The starting design was a nanobody that sat against the target, a bacterial tRNA nuclease CdiA C-terminal domain-containing protein, mainly through its CDR2 loop.

Target sequence: MYKIDKENQKIPTAKFSASERRAAQYLADKGHNVVLRLPVNTQVGVRTSDLLVDGVPYDVYTPKTINPNRIISAIAKKNSQAQGIVLDLTETEVTPNQLGNVLERVQGAGATNIYDIVIIGK

Starting nanobody: QVQLVESGGGLVQAEGSLRLSCLVSGDISFTLAMGWYRQAPGKQREFVARIGISGSTNYADSVRGRFTISKDNSKKTLYLQMGSLQPEDTAVYYCRLISTNSYWGQGTQVTVSS

Co-folded model of the target and the binder:
Amino acid sequence: MYKIDKENQKIPTAKFSASERRAAQYLADKGHNVVLRLPVNTQVGVRTSDLLVDGVPYDVYTPKTINPNRIISAIAKKNSQAQGIVLDLTETEVTPNQLGNVLERVQGAGATNIYDIVIIGK
Amino acid sequence: QVQLVESGGGLVQAEGSLRLSCLVSGDISFTLAMGWYRQAPGKQREFVARIGISGSTNYADSVRGRFTISKDNSKKTLYLQMGSLQPEDTAVYYCRLISTNSYWGQGTQVTVSS
Repeated sequence: MYKIDKENQKIPTAKFSASERRAAQYLADKGHNVVLRLPVNTQVGVRTSDLLVDGVPYDVYTPKTINPNRIISAIAKKNSQAQGIVLDLTETEVTPNQLGNVLERVQGAGATNIYDIVIIGK
Repeated sequence: QVQLVESGGGLVQAEGSLRLSCLVSGDISFTLAMGWYRQAPGKQREFVARIGISGSTNYADSVRGRFTISKDNSKKTLYLQMGSLQPEDTAVYYCRLISTNSYWGQGTQVTVSS
């Protein structure tokens, strides 16, 4: 079970994307403390992540491209937003085998703030 | 109350090996991301190794290929297997649970003699 903050002008779960709900439910079913939250952008170039997973900011990325290299590049561009990524492969034909070691590839592209990739949807 | 207790440090000759342990106790999920950090005298605490919630491992460049992080969920214990130790690995090693609050152990001293 995941939570939405009831006391800080929360958004009902129906207003989050299906992808965000899938990611949150998956991690909650695995026993993590998951909070879906509204973005709060208080500084230039700083974004709030979609999820707090055990207090750590994670973003949800749900690619539609069939090109594995574009998936790696897109994740690397999130380096300033989150320390973890939930990569939801539900909406693409790309498989985990085609991606290889995603974390290693993303960090090799210079994204050193990201140090956890959770793959779902396959 | 959450407590992290490191053990397994000590004095070892260069090229030697040690295994550090971090026992986690208290009312907290052992599914959290966890890591090892170290601090040498006169230096800032630095990252050594991390195991994420996915089970993926990540290492500082200075230890990659020599150190291995792992965990045993049934024993609530995080490990750091350290091989090919060098004098520059000398430091106090700290265990960390990565969550809303950072939980740290008190550290265990590792000293590598030449």

All structures and changes in binding described here came from computation, not from experiment. In CDR2, binder I53 lay against target H32, Y58 and V118, and its backbone hydrogen-bonded to D116, on a target strand. Binder S54 also bonded to target D116 and touched V118, while binder R50 rested on target Y115. Target loop residue D54 met both CDR1, through L32, and CDR3, through a backbone-to-backbone hydrogen bond with T100.

Trial 1, L32Y/G52I/I53Y, came out far behind the starting design in the prediction. The variant could not be placed reliably on the target. All three swaps added bulk, beside target D54, D116 and the H32/Y58/V118 patch respectively, so crowding was plausible, although no single swap could be blamed.

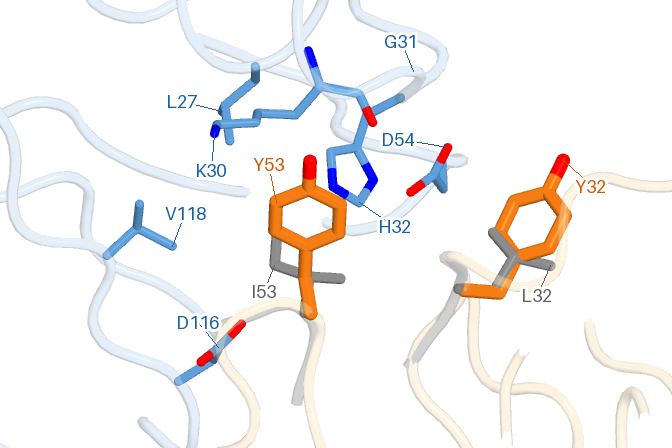
I53Y and L32Y laid onto the earlier pose near target H32, D54 and V118, with old side chains gray, new ones orange and target residues blue. Each close-up shows one of several predicted models, with close polar atoms joined by dashes; a bond that most other predictions lack is treated as absent in the text.

In trial 2, S54Y fell far behind in the prediction. The binder's serine had hydrogen-bonded to target D116 next to V118, and with tyrosine no dependable pose emerged. This edge of CDR2 probably had too little room for an aromatic ring.

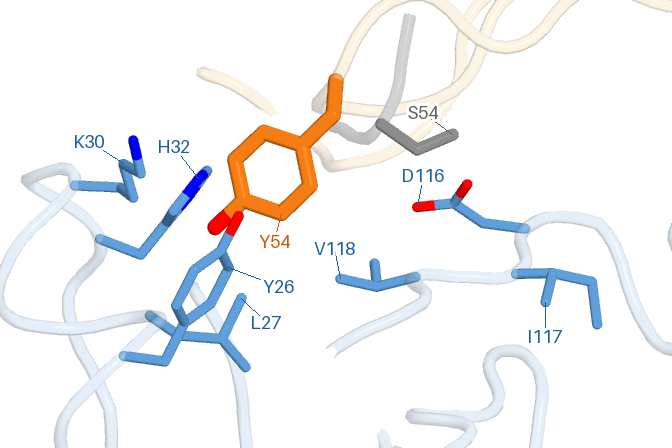
S54Y with target Y26, K30, D116 and V118.

Trial 3 combined I53M/I98V and ended far behind, with no trustworthy predicted pose. Binder I98 had only grazed target D54 and V56, whereas binder I53 was central to the interface. Replacing its branched side chain with flexible methionine was the likelier cause, but the swaps were not separated.

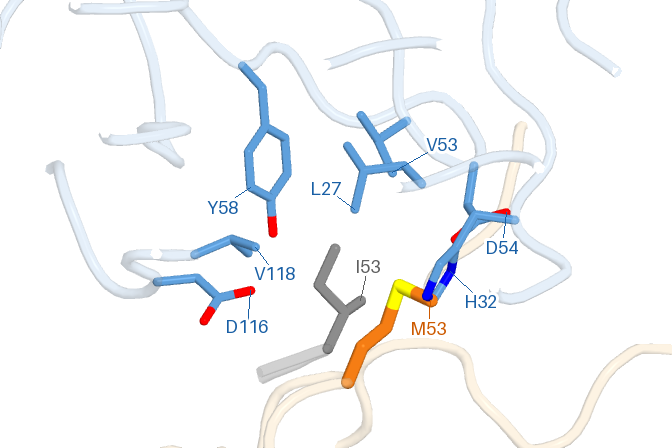
I53M laid onto the earlier pose, among target H32, Y58, D116 and V118.

Y59E, in trial 4, came out ahead in the prediction and became the running best. Neither tyrosine nor glutamate at this CDR2 position kept a consistent contact with the target, so the contacts did not explain the gain.

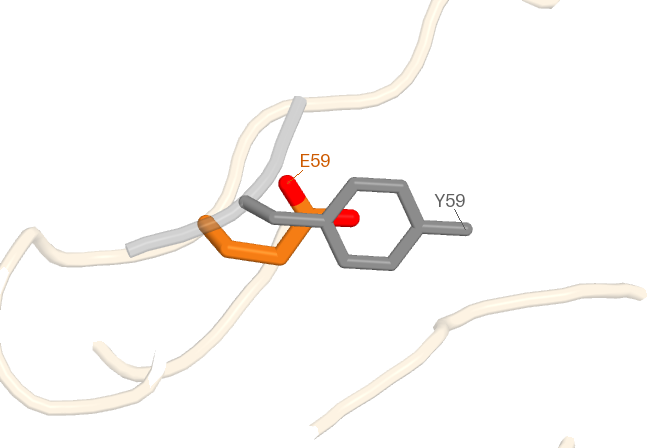
Y59E, with no target residue near enough to be drawn.

In trial 5, the prediction put I98A/T100A behind the running best. The pose moved, bringing binder A98 against target Y115, while binder A100 lacked the backbone bond to target D54 and only brushed G55, V56 and Q83. Binder R50 and I53 gained contacts, but binder S54 lost its hydrogen bonds to target D116. The lost bonds may have outweighed the gains.

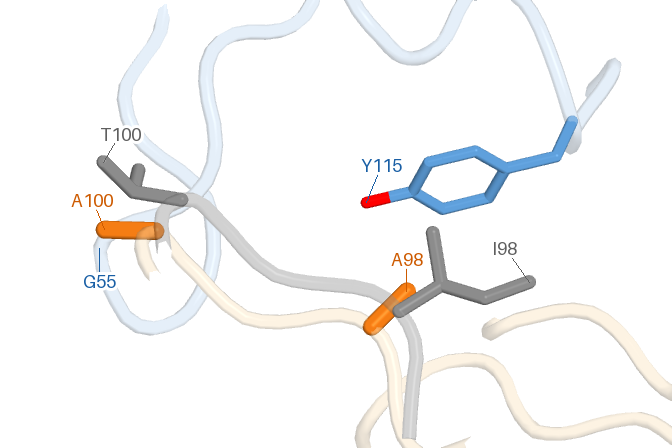
T100A and I98A near target G55 and Y115, with the old binder laid onto the new pose.

Trial 6 made the single swap I53N, which finished far behind in the prediction and left the pose uncertain. Asparagine is close to isoleucine in size but polar, which suggested that the surface around target Y58 and V118 needed a hydrophobic partner.

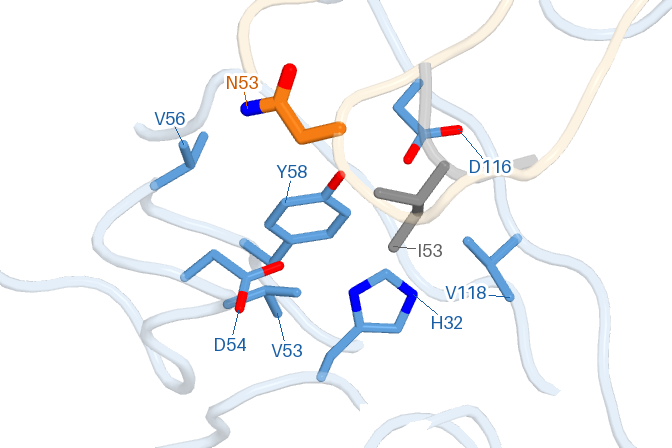
I53N among target H32, V53, Y58 and V118.

With I98W/N101G, trial 7 moved ahead in the prediction, and both swaps were carried forward. Binder W98 lay against target Y115 in a shifted pose, while position 101 still had no lasting contact. In CDR1, S29 now touched target D54, T31 hydrogen-bonded to it, and L32 reached target V56. The bonds from binder S54 to target D116 and from binder T100 to target D54 disappeared. Aromatic packing and a closer CDR1 plausibly made up for them, though the glycine may also have helped CDR3 rearrange.

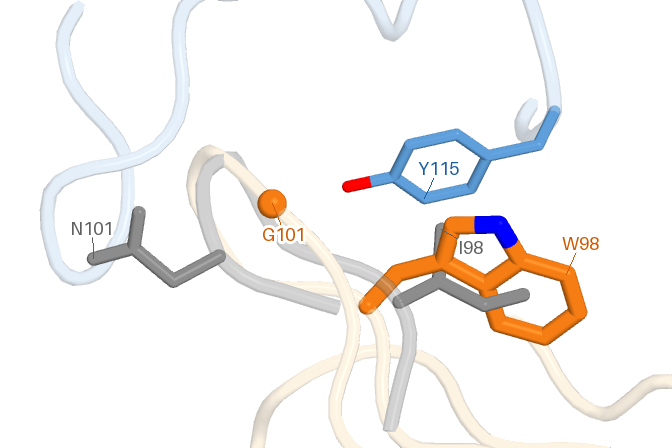
I98W and N101G with target Y115, the old binder laid onto the new pose.

Trial 8, L32K, came out behind in the prediction. The lysine formed a salt bridge with target D54 and a hydrogen bond to the backbone of target G31, but gave up leucine's contact with target V56. As the pose moved, binder S54 regained its bonds to target D116, while binder S29 and T31 lost their hold on target D54. The charge pair apparently did not repay the disturbance to CDR1.

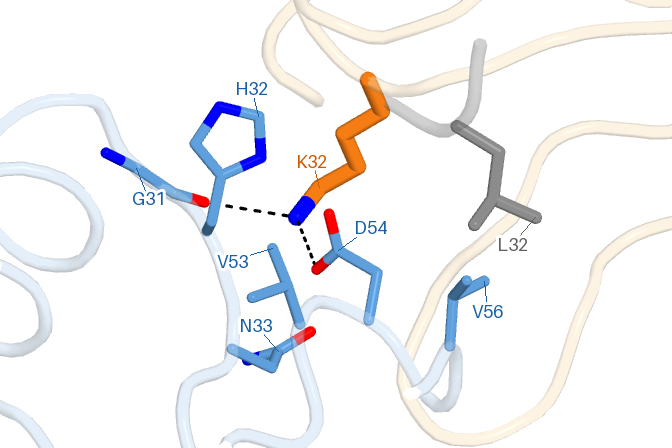
L32K beside target G31, D54 and V56.

W98A left trial 9 behind the running best in the prediction. Alanine still touched target Y115, and new interactions appeared, including a salt bridge from binder R50 to target D116. This single swap showed that tryptophan itself contributed, probably because its broad ring covered the tyrosine better than a methyl group could.

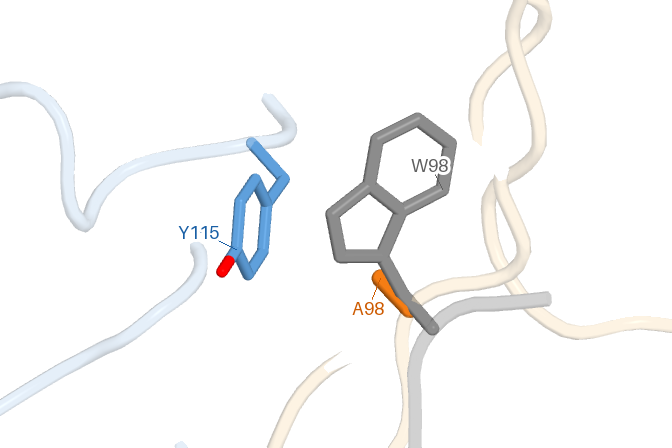
W98A next to target Y115.

Trial 10 introduced L32F/G52A/E59D and landed far behind, without a reliable predicted pose. Phenylalanine may have fitted poorly where the binder's leucine had met target D54 and V56. The loss of glycine near target D116 or the shorter acid at binder position 59 could also have mattered.

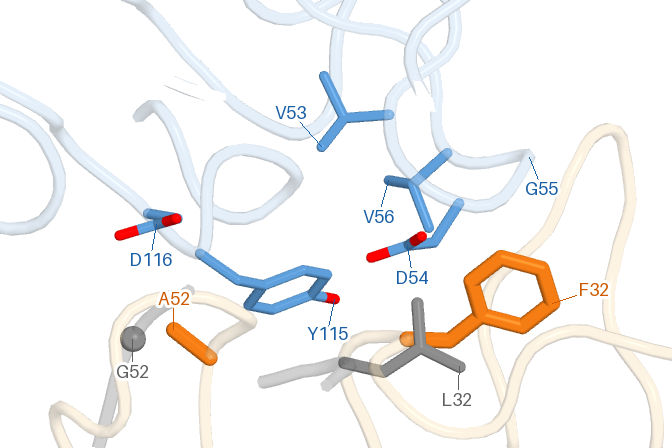
L32F and G52A with target D54, V56 and D116.

In trial 11, T31S came out about level in the prediction and was not retained. The binder's threonine had leaned on target H32 and hydrogen-bonded to D54, whereas serine only skimmed both. Those contacts therefore seemed to contribute little on their own.

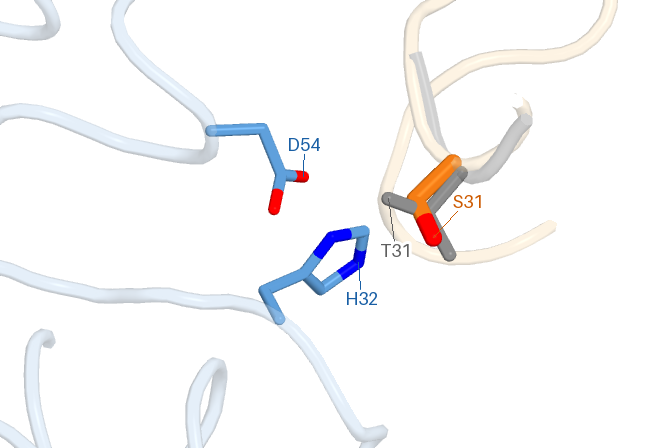
T31S beside target H32 and D54.

The prediction placed trial 12, T31N/A33L/R50Y, far behind. Binder N31 hydrogen-bonded to target H32 instead of D54, and binder L33 stayed on target Y115. Binder Y50 kept arginine's packing against target L103 and Y115 and added bonds to Q107 and the I114 backbone. Further hydrogen bonds formed elsewhere, but binder S29, L32 and I53 lost contact with target D54, V56 and L27, respectively. That lost packing may have mattered, though the contacts did not account for so large a drop.

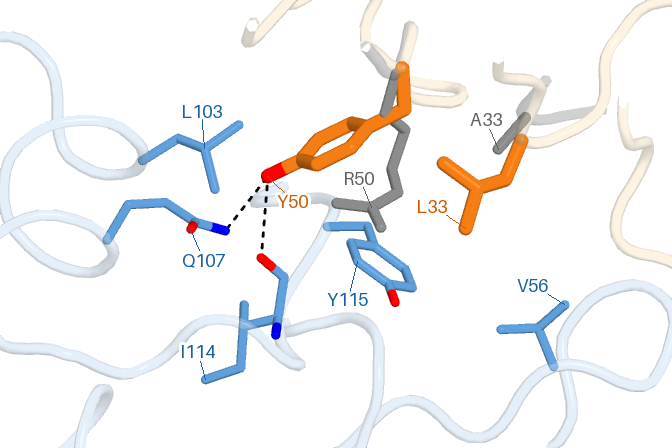
R50Y and A33L near target L103, Q107, I114 and Y115, with the old binder laid onto the new pose.

G52D/N58D, in trial 13, also trailed far behind in the prediction, and no convincing pose was found. Binder G52 had been close to target D116, and binder N58 had hydrogen-bonded to target N101, not far from E104. Two new carboxylates near these acidic target residues made charge repulsion a reasonable explanation.

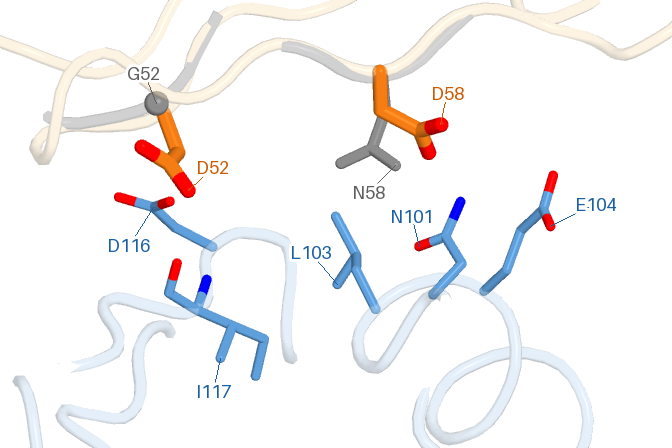
N58D and G52D laid onto the earlier pose, near target N101, E104 and D116.

Trial 14, S29V/R50N/G52S, came out ahead in the prediction and became the running best. Binder S52 hydrogen-bonded to target D116, which glycine had scarcely reached. The shorter N50 kept contact with target L103 but left Y115, and binder V29 remained on target D54. The binder framework also gained contacts, with Y37 bonding to target Q107 and F47 resting on L103. A small hydroxyl donor suits an aspartate, and removing the long arginine may have let the framework approach the target helix, but no swap was tested alone.

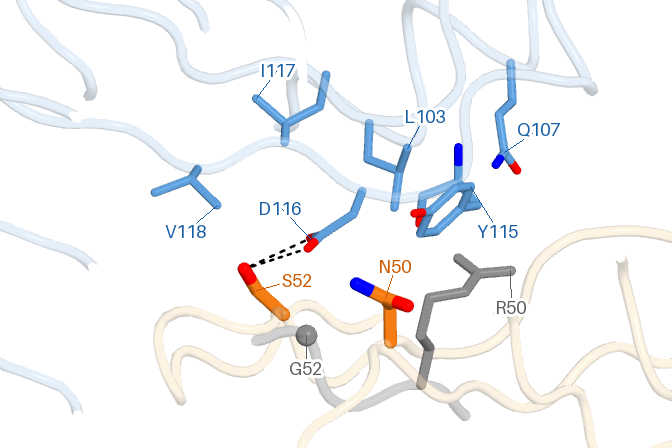
R50N and G52S with target L103, Q107, Y115 and D116.

In trial 15, N58F/E59D fell behind in the prediction. Binder F58 exchanged the hydrogen bond to target N101 for packing against L103 and I117, while binder D59 preserved the backbone bond to target N101. Binder N50 gained a bond to the backbone of target Y115, but framework Y37 and F47 lost their contacts with target Q107 and E104, respectively. The added hydrophobic contact seemed not to cover these losses.

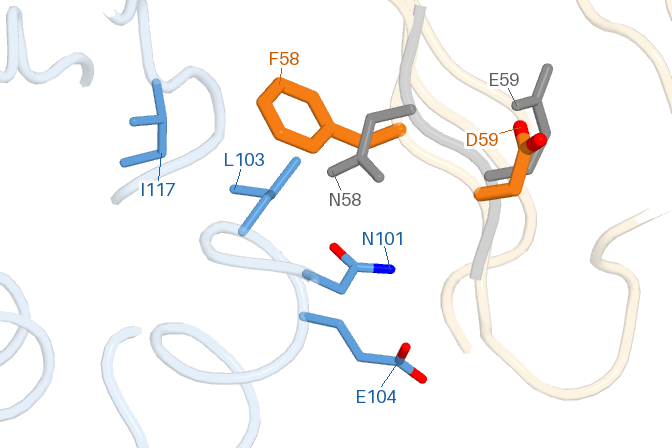
N58F and E59D beside target N101, L103, E104 and I117.

Trial 16, I53V/S54A, drew roughly level in the prediction, leaving the running best unchanged. The binder's valine kept the backbone bonds to target H32 and D116 and still sat against H32, V53 and Y58, although it no longer reached L27 or V118. Binder A54 stayed on target V118 and touched K30 in place of Y26. A smaller branched hydrophobe with a small neighbour appeared sufficient here.

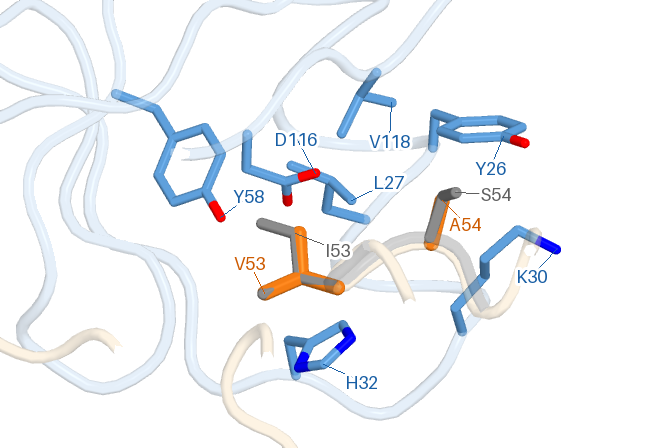
I53V and S54A among target Y26, K30, H32, Y58 and V118.

The best design overall was that of trial 14. It carried S29V/R50N/G52S/Y59E/I98W/N101G, had a confidently modelled interface, and came out far ahead of the starting design in the prediction.

Final nanobody: QVQLVESGGGLVQAEGSLRLSCLVSGDIVFTLAMGWYRQAPGKQREFVANISISGSTNEADSVRGRFTISKDNSKKTLYLQMGSLQPEDTAVYYCRLWSTGSYWGQGTQVTVSS

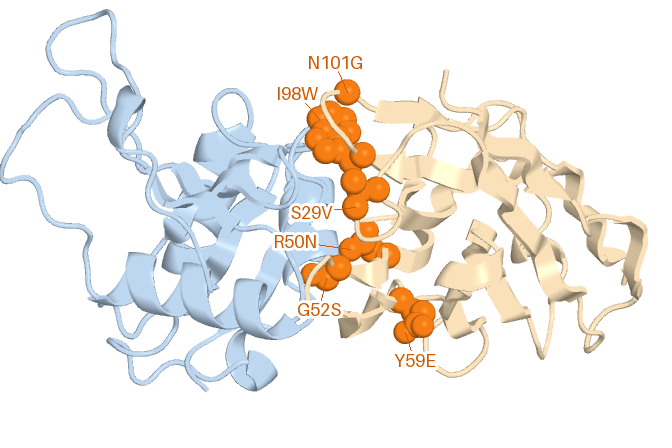
The whole final complex, with the target pale blue, the binder pale orange and side chains that differ from the start as orange spheres.

Against this target, the predictions favored a branched hydrophobic residue at binder position 53, seated on the target patch of L27, H32, V53, Y58 and V118 and held by backbone bonds to H32 and D116. Small residues flanked it: serine at 52 bonded to target D116, and serine or alanine served at 54. They also favored tryptophan at binder 98 against target Y115, and keeping leucine at 32 in the CDR1 loop that met target D54. Around target N101 and the helix bearing L103, E104 and Q107, the preferred binder used neutral asparagines at 50 and 58, supported by framework Y37 and F47. Glutamate was preferred to tyrosine at binder 59, for no evident side-chain reason.

The predictions disfavored asparagine at binder 53, tyrosine at 54, lysine at 32 and alanine in place of W98. Less certainly, because the swaps came in groups, they argued against aromatic rings at binder 32, 50, 53 and 58, methionine at 53, and acids at 52 and 58. Extra hydrogen bonds or salt bridges did not by themselves put a design ahead when existing packing was lost.